# Side-chain replacements in an antibody against proteasome assembly chaperone 4

The target, human proteasome assembly chaperone 4: MEGLVVAAGGDVSLHNFSARLWEQLVHFHVMRLTDSLFLWVGATPHLRNLAVAMCSRYDSIPVSTSLLGDTSDTTSTGLAQRLARKTNKQVFVSYNLQNTDSNFALLVENRIKEEMEAFPEKF

The starting antibody Fv: VH: QVQLQESGAGLVKPSETLSLTCGVAGGSISSYSWSWIRQPPGKGLEWIGEISPRRKTHYNPSLKSRVTISVDTSKSQFSLKLSSVTAADTAVYYCARYSPSRSSGNAFDYWGQGTLVTVSS VL: DIQMTQSPSILSASVGDRVTITCRASQSIYNLLAWYQQKPGKAPTLVIYDASRLASGVPSRFSGTESGTEFTLTISSLQPDDFATYYCQQGYSYPWTFGQGTKLEIK

Folding the sequences together gives this model.
Amino acid sequence: MEGLVVAAGGDVSLHNFSARLWEQLVHFHVMRLTDSLFLWVGATPHLRNLAVAMCSRYDSIPVSTSLLGDTSDTTSTGLAQRLARKTNKQVFVSYNLQNTDSNFALLVENRIKEEMEAFPEKF
Amino acid sequence: QVQLQESGAGLVKPSETLSLTCGVAGGSISSYSWSWIRQPPGKGLEWIGEISPRRKTHYNPSLKSRVTISVDTSKSQFSLKLSSVTAADTAVYYCARYSPSRSSGNAFDYWGQGTLVTVSS
Amino acid sequence: DIQMTQSPSILSASVGDRVTITCRASQSIYNLLAWYQQKPGKAPTLVIYDASRLASGVPSRFSGTESGTEFTLTISSLQPDDFATYYCQQGYSYPWTFGQGTKLEIK
């Protein structure tokens, strides 16, 4: 093991963290792939409100679509779109919190951005 | 910069109510959680309770029946009342802010200087 | 209630030493752990939050790690200003609880 250097970006990377936002304990699970991110955010172990976004070479606004969940809940699609723009990657988001307050959703997004600043290699 | 300052009587008679106020300067009181924490002389730290931005209170179960925490936003203050005190309640009392640093901290980032309250007849 | 157990209770060390203080939680608390430094007659000050993140203004010789329910505070090269009592605190569930403290003193 000593002396071996494994290049980042060639392997699947998992990054997990938690934060208490307004008394709500929120768990974050990040899987980094070569050109993609999968982000699960939630309090309970569901896979709902799943969306994907990716940048298009023809448009500065990332293309997004809902894969699972209520299409009227735009939390996952909006977050995926903004993160795809920020990272220039294909981004999957599953948002699994019942609190739909837009200020709370902003706290969640800001926490993700803060983690990206602190551990950029994990995204 | 946020500054916290405890005030109140330093001597309280047994069976009476300990009453402290924490003044908050340099920041919004309504956007944060605020706690009281105490430390008996030569001992460790004990969390007493807190009040959240949504005015919900949480108290240490060991003290719950005796504790009241409240906030007065117009005076930028929050308060502690601890009823039916005994010598065991003698301690340094701190007020502290629960950190929203980068909206992610679960820690007390600002503390008052502390005030000794002695319970004695 | 989540119990936080610190070890050692007293640690004697010299300037320049690498020191390690351990805190163990009675159950999983994820990364929701803070470390505080307290000098005699003063309020505690935040050193580490979220198990491994340095608080503003804290020297880089301080670091924190976690493994399961065990958390470690490390000072890589002890300075005179670092002699103090250190407390860990869990922020996972009410009531918030502190470790009993570790006094770091001059050998």
């Amino acid at each position: 093991m000593e002396g071996l250097v494994v290049a980042a970006g060639g392997d699947v990377s998992l990054h997990n963290f938690s934060a208490r936002l307004w008394e709500q304990l929120v768990h974050f699970h990040v899987m980094r792939l070569t050109d993609s991110l999968f982000l699960w955010v939630g309090a309970t172990p569901h896979l709902r409100n799943l969306a994907v976004a990716m940048c298009s070479r023809y448009d500065s606004i990332p293309v997004s679509t809902s894969l699972l969940g209520d299409t009227s809940d735009t939390t996952s699609t909006g977050l995926a779109q903004r993160l795809a723009r920020k990272t220039n990657k294909q981004v999957f988001v599953s948002y699994n919190l019942q609190n739909t307050d837009s200020n709370f959703a902003l706290l969640v997004e800001n926490r993700i951005k803060e983690e990206m600043e602190a551990f950029p290699e994990k995204f | 910069q946020v500054q916290l300052q405890e005030s109140g009587a330093g001597l309280v008679k047994p069976s009476e109510t300990l009453s402290l106020t924490c003044g908050v300067a340099g920041g919004s009181i309504s956007s944060y959680s605020w706690s009281w924490i105490r430390q008996p002389p030569g001992k460790g730290l004990e969390w007493i309770g807190e009040i959240s931005p949504r005015r919900k209170t949480h108290y240490n179960p060991s003290l719950k029946s005796r504790v009241t925490i409240s906030v007065d936003t117009s005076k930028s203050q929050f308060s502690l009342k601890l009823s039916s005190v005994t010598a065991a309640d003698t301690a340094v009392y701190y007020c502290a802010r629960y950190s929203p640093s980068r909206s992610s901290g679960n820690a007390f980032d600002y503390w008052g200087q502390g005030t000794l309250v002695t319970v004695s007849s | 209630d989540i119990q936080m157990t610190q070890s050692p209770s007293i640690l004697s060390a010299s300037v320049g030493d690498r020191v390690t203080i351990t805190c163990r939680a009675s159950q999983s608390i994820y990364n929701l752990l803070a470390w505080y430094q307290q000098k005699p007659g003063k309020a505690p000050t935040l050193v580490i939050y979220d198990a491994s993140r340095l608080a503003s203004g804290v020297p880089s010789r301080f670091s924190g790690t976690e493994s399961g329910t065990e958390f470690t505070l490390t000072i890589s090269s002890l300075q005179p200003d670092d002699f103090a009592t250190y407390y860990c605190q869990q922020g996972y569930s009410y009531p918030w609880t502190f470790g009993q403290g570790t006094k770091l003193e001059i050998k």

Numbering is sequential along each chain, not by an antibody scheme. Antibody residues carry VH or VL; all others belong to the target.

The site combined a stretch of strands and loop, from Phe17 to His27, with a helical surface bearing Arg111 and Glu114. Initially, CDR-L1 lay against Ser18, CDR-H2 met Glu23, and CDR-H3 and CDR-L3 converged on Arg20. All structures and outcomes here were computed, so they remain predictions that no measurement has checked.

Each round was built on, and compared with, the best design so far, called the template.

## 1. VL tyrosine 30 to glycine

VL Tyr30, in CDR-L1, rested against Ser18 and His27. The antibody carrying glycine here matched the template in predicted binding, and the template was retained.

Glycine made no lasting contact and the pose shifted, bringing VH Tyr98 onto Arg20 but separating VL Asp50 from Arg111. Such gains and losses may have cancelled.

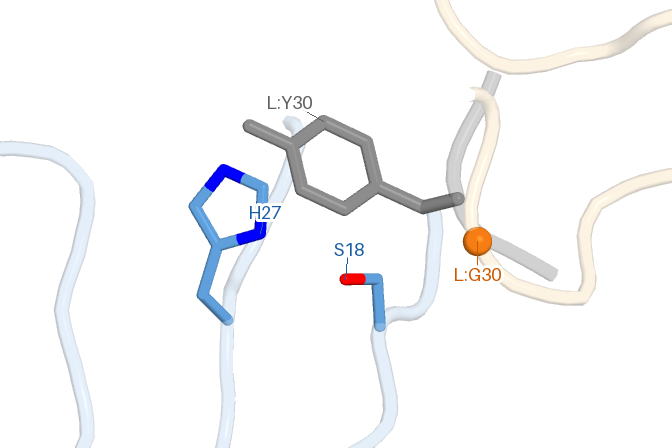
VL tyrosine 30 to glycine near Ser18 and His27, with the old side chain gray, the new orange and target residues blue. In every panel, a dashed line is a polar contact in that particular model; the description keeps to bonds found in a majority of the models.

## 2. VL leucine 32 to serine

VL Leu32, also in CDR-L1, lay against Ser18. Serine was evaluated here, and the result was a looser predicted binder than the template.

No reliable pose emerged, so contacts could not explain the loss. A small polar side chain may have removed useful packing.

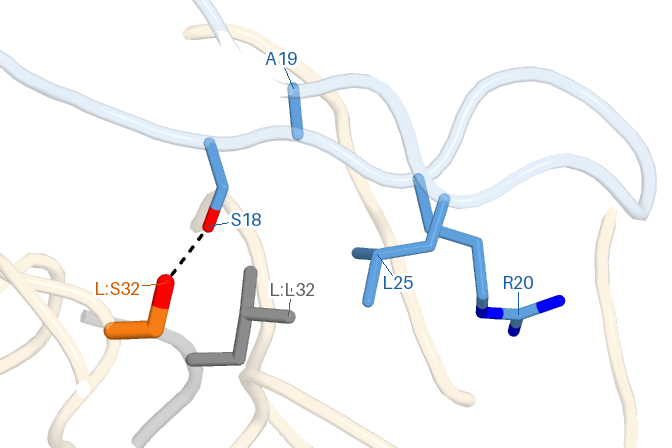
VL leucine 32 to serine, with Ser18, Ala19, Arg20 and Leu25.

## 3. VH histidine 58 to phenylalanine

VH His58, in CDR-H2, hydrogen-bonded to Glu23. As a result of the replacement, predicted affinity was gained, and this variant became the template.

Phenylalanine packed against Glu23 instead, and VL Leu32 reached Leu25, although VH Ser52 and VL Asn31 lost hydrogen bonds. A nonpolar ring may have suited the carbon portion of the glutamate.

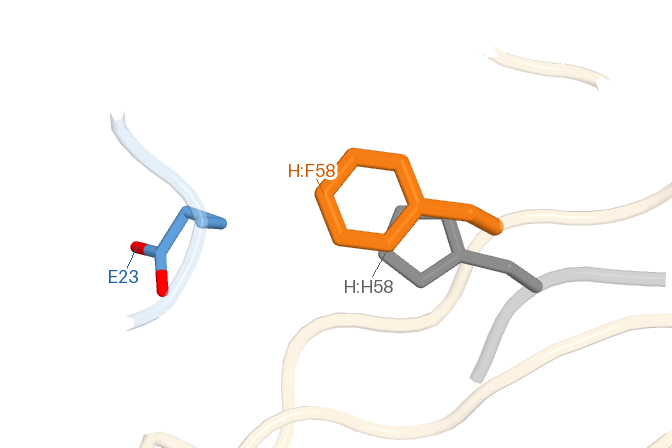
VH histidine 58 to phenylalanine, beside Glu23.

## 4. VH arginine 102 to tyrosine

VH Arg102, in CDR-H3, leaned on Glu114 and bonded to it through its own backbone. Introducing tyrosine decreased predicted affinity, so arginine stayed.

The ring spread over Asn110, Arg111 and Glu114, but the hydrogen bond disappeared. Broader packing probably could not replace a positive charge near the acidic helix residues.

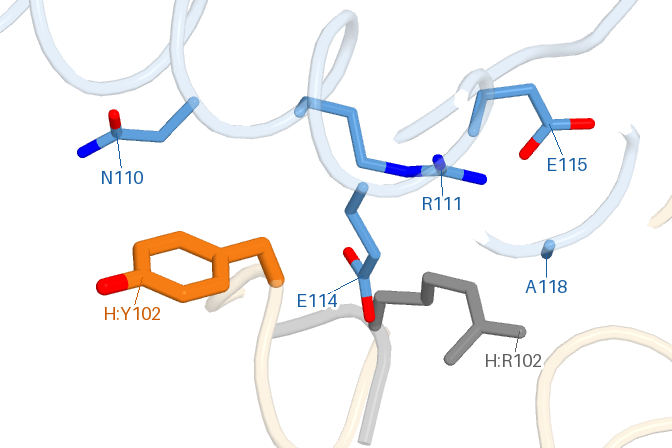
VH arginine 102 to tyrosine, with Asn110, Arg111 and Glu114.

## 5. VL arginine 53 to methionine

VL Arg53, in CDR-L2, formed a salt bridge with Glu115 and touched Phe119, but sat near the like-charged Arg111. Methionine impaired modelled binding and was set aside.

It only grazed Phe119, and VL Tyr92 lost its backbone bond to Arg20. Relief from repulsion apparently did not repay the lost contacts.

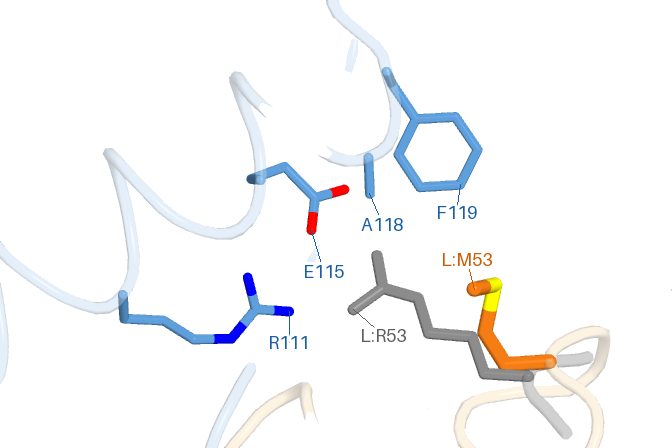
VL arginine 53 to methionine, with Arg111, Glu115 and Phe119.

## 6. VH tyrosine 98 to isoleucine

VH Tyr98, in CDR-H3, only brushed Arg20. The antibody carrying isoleucine underperformed the template in predicted binding.

Isoleucine had no stable contact, VH Asn106 lost its bond to the Arg20 backbone, and VH Arg54 left Trp22. The tyrosine may have helped position the surrounding loops.

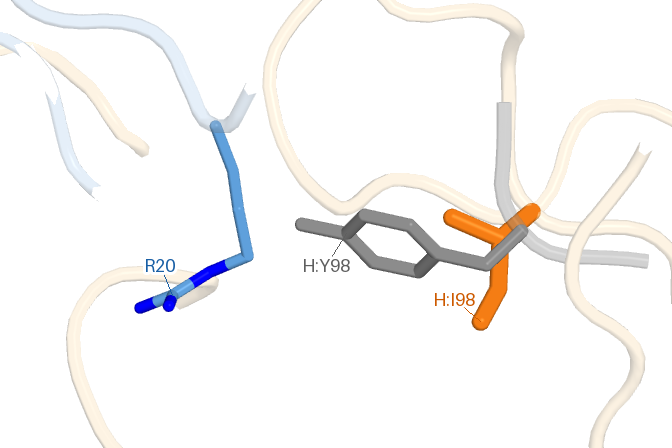
VH tyrosine 98 to isoleucine, near Arg20.

## 7. VH proline 100 to tyrosine, VL tyrosine 30 to serine, VL glycine 91 to serine

VH Pro100, in CDR-H3, skimmed Arg20 and Leu21. VL Tyr30 lay on His27, and VL Gly91, in CDR-L3, scarcely reached Arg20. Evaluated together, the replacements gave a far tighter predicted binder, which became the template.

VH Tyr100 covered Arg20, Leu21 and Trp22, VL Ser30 hydrogen-bonded to Ser18, and VL Ser91 remained marginal. Elsewhere, VH Arg102 paired with Glu117, while VL Arg53 released Glu115. The aromatic packing plausibly helped, but this round could not apportion credit.

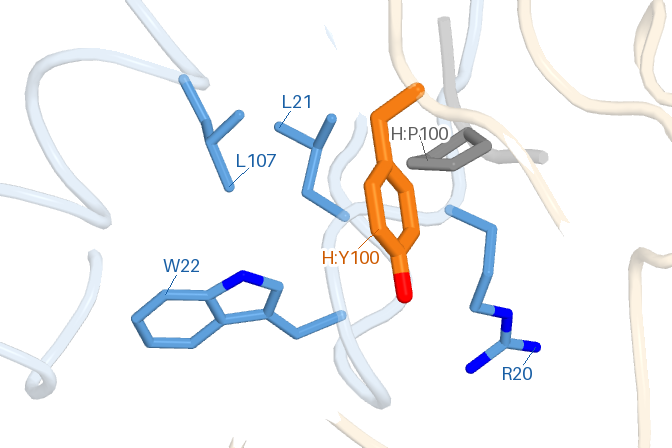
VH proline 100 to tyrosine, with Arg20, Leu21, Trp22 and Leu107.

## 8. VH tyrosine 100 to proline, VH arginine 102 to tyrosine, VL serine 30 to aspartate

VH Tyr100 covered Arg20 through Trp22, VH Arg102 engaged Glu114 and Glu117, and VL Ser30 bonded to Ser18. With these replacements, predicted affinity was lost, and none was kept.

VH Pro100 held only Leu21. VH Tyr102 lay along the helix without a salt bridge, while VL Asp30 bonded to Ser18 and His27. The added contacts probably failed to offset the missing ring at VH 100 and charge at VH 102.

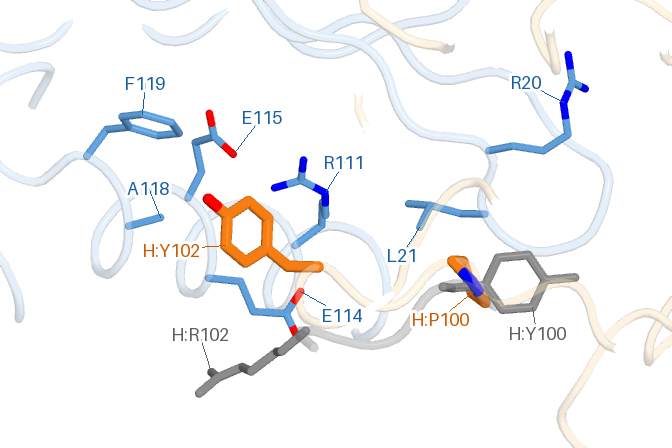
VH arginine 102 to tyrosine and VH tyrosine 100 to proline, with the old binder laid onto the new pose near Arg20, Leu21, Arg111 and Glu114.

## 9. VH asparagine 106 to glutamate

VH Asn106, in CDR-H3, nestled against Ala19 and Arg20 and bonded to the Arg20 backbone. Introducing glutamate decreased computed affinity, leaving the template unchanged.

Glutamate turned to form a salt bridge with Arg111, close to the negative Glu114. That repulsion and the abandoned strand contacts likely outweighed the new pairing.

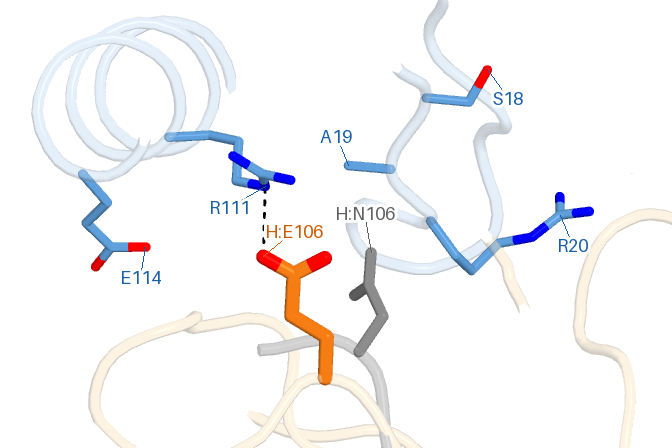
VH asparagine 106 to glutamate, with Ala19, Arg20, Arg111 and Glu114.

## 10. VL tyrosine 49 to lysine

VL Tyr49, a framework residue, had no consistent contact with the target. Lysine impaired predicted binding and was dropped.

It made no steady contact either, but neighbouring VL Asp50 lost its salt bridge with Arg111. The added positive charge may have competed for that aspartate.

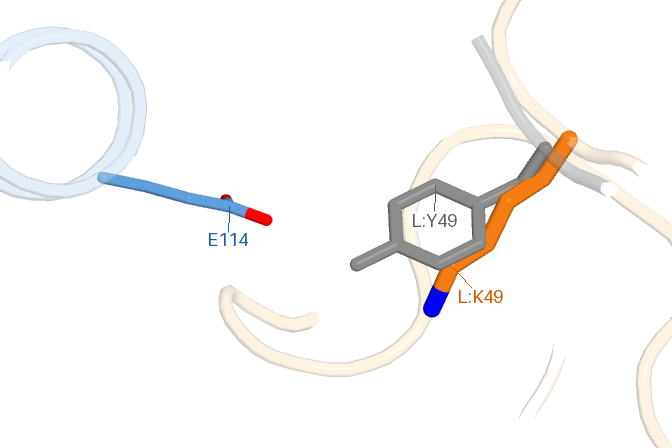
VL tyrosine 49 to lysine, near Glu114.

## 11. VH serine 52 to asparagine, VH arginine 102 to threonine, VL asparagine 31 to alanine

VH Ser52, in CDR-H2, bonded to Glu23, and VH Arg102 engaged Glu114 and Glu117. VL Asn31, in CDR-L1, touched Phe17 and bonded to the Ser18 backbone. The combined variant slightly underperformed the template in predicted binding.

VH Asn52 kept the Glu23 bond, and VH Thr102 bonded to Glu114 through its backbone, but VL Ala31 disengaged. Losing its strand contacts or the Glu117 salt bridge could have caused the small decline.

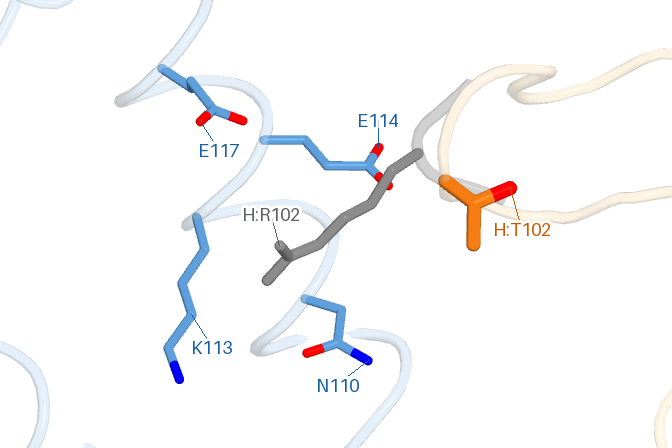
VH arginine 102 to threonine, with Asn110, Lys113, Glu114 and Glu117.

## 12. VH tyrosine 100 to phenylalanine

VH Tyr100 lay across Arg20, Leu21 and Trp22. Phenylalanine was evaluated here, giving a slightly tighter predicted binder and a new template.

The contacts were unchanged and did not explain the gain. They suggested that the ring did the work and the hydroxyl was dispensable.

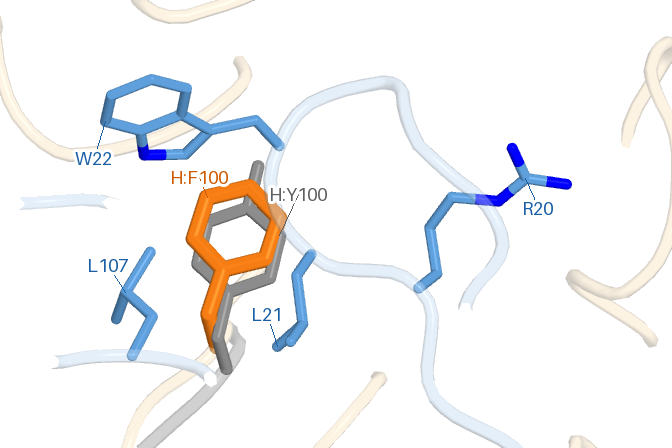
VH tyrosine 100 to phenylalanine, with Arg20, Leu21 and Trp22.

## 13. VH tyrosine 98 to glutamine, VH phenylalanine 100 to leucine, VH asparagine 106 to glutamate

All three original residues pressed against Arg20, with VH Phe100 also covering Leu21 and Trp22, and VH Asn106 touching Ala19. As a result of the replacements, modelled affinity fell, and the template stood.

VH Gln98 lost contact, and VH Leu100 merely grazed Arg20. This time VH Glu106 kept the backbone bond and formed a salt bridge with Arg20, which apparently could not compensate for removing both rings.

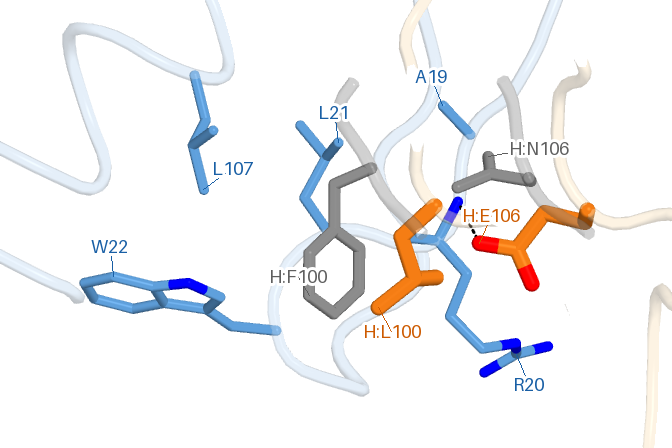
VH asparagine 106 to glutamate and VH phenylalanine 100 to leucine, with Ala19, Arg20, Leu21 and Trp22.

## 14. VL leucine 32 to valine

VL Leu32 now rested on Ser18 and Ala19. Introducing valine decreased predicted affinity, so leucine stayed.

Valine reached only Ser18. Together with the serine in round 2, this suggested that the position needed leucine's length, since nonpolar character alone was insufficient.

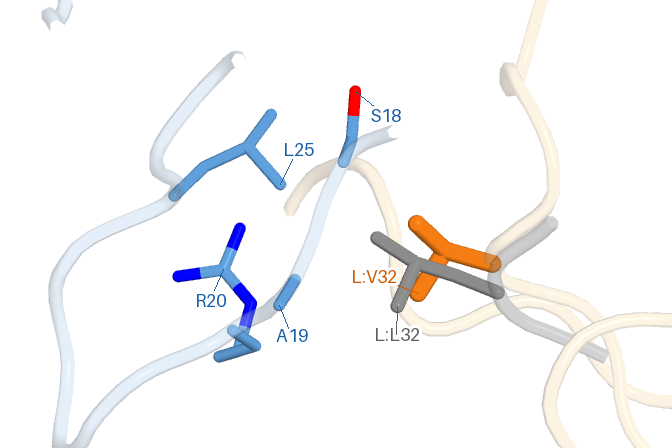
VL leucine 32 to valine, beside Ser18 and Ala19.

## 15. VH proline 53 to tyrosine, VL arginine 53 to tyrosine, VL serine 93 to glutamate

VH Pro53, in CDR-H2, sat against Trp22. VL Arg53 lightly touched Ala118, and VL Ser93, in CDR-L3, brushed Arg20. The combination impaired predicted binding and was not carried forward.

VH Tyr53 stayed on Trp22, VL Tyr53 packed along the helix and bonded to Arg111 and Glu115, and VL Glu93 remained peripheral. However, packing by other VH residues on Arg20, Trp22 and Glu23 was lost, perhaps outweighing the gains on the helix.

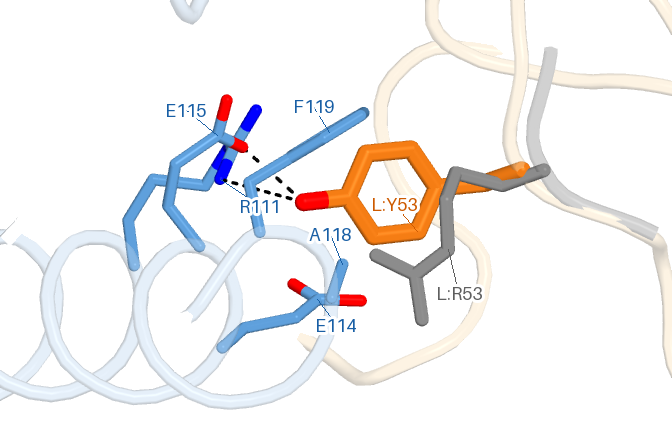
VL arginine 53 to tyrosine, with Arg111, Glu114, Glu115, Ala118 and Phe119.

## 16. VL tryptophan 96 to tyrosine

VL Trp96, in CDR-L3, lay against Arg20. The antibody carrying tyrosine outperformed the template in predicted binding and replaced it.

Tyrosine hydrogen-bonded to Arg20, and VL Tyr94 gained packing on the same arginine. The smaller ring may have made room for its neighbour while supplying a polar partner.

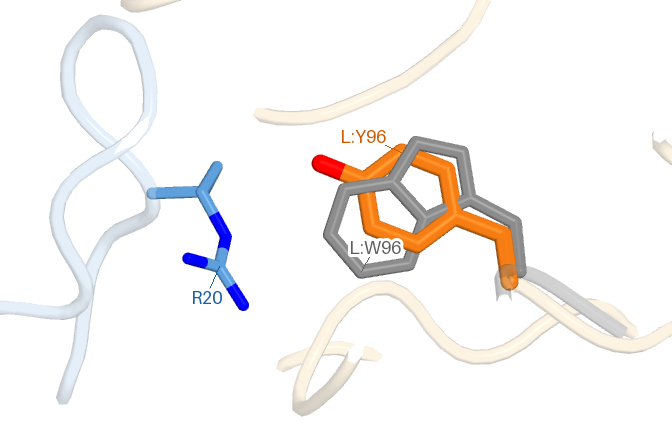
VL tryptophan 96 to tyrosine, beside Arg20.

## The resulting design and what the target favored

The best design overall: VH: QVQLQESGAGLVKPSETLSLTCGVAGGSISSYSWSWIRQPPGKGLEWIGEISPRRKTFYNPSLKSRVTISVDTSKSQFSLKLSSVTAADTAVYYCARYSFSRSSGNAFDYWGQGTLVTVSS VL: DIQMTQSPSILSASVGDRVTITCRASQSISNLLAWYQQKPGKAPTLVIYDASRLASGVPSRFSGTESGTEFTLTISSLQPDDFATYYCQQSYSYPYTFGQGTKLEIK

It differed from the start by VH Phe58, VH Phe100, VL Ser30, VL Ser91 and VL Tyr96. Its predicted binding was far better, and its interface was modelled with confidence.

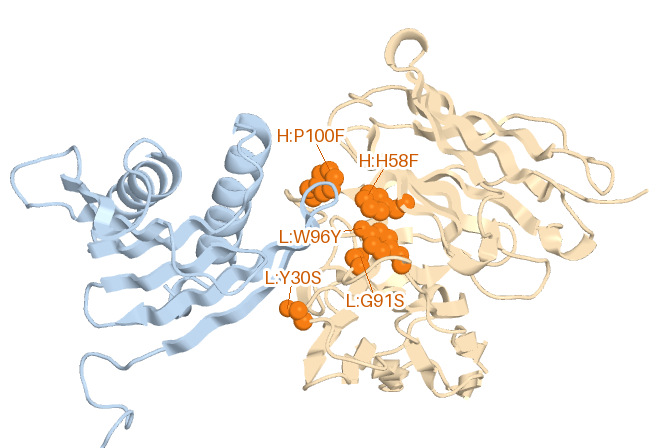
The final complex, with the target pale blue, the binder pale orange and side chains that differ from the start as orange spheres.

The predictions favored an interface centred on Arg20 through Glu23. They preferred aromatic rings at VH 98 and VH 100, a hydrogen-bonding tyrosine at VL 96, and neutral asparagine at VH 106 against the Arg20 backbone. Glu23 was best served by phenylalanine at VH 58, alongside VH Ser52 and the positive VH Arg54 and VH Lys56. Near Ser18, VL 32 needed leucine's reach, whereas VL 30 tolerated small residues. Along the helix, the favored design kept arginines at VH 102 and VL 53, with VL Asp50 facing Arg111.

The predictions argued against shortening VL 32, removing the CDR-H3 rings, or placing glutamate at VH 106 or lysine at VL 49. They also disfavored extra helix packing that came at the expense of charge pairing or the hold on Arg20.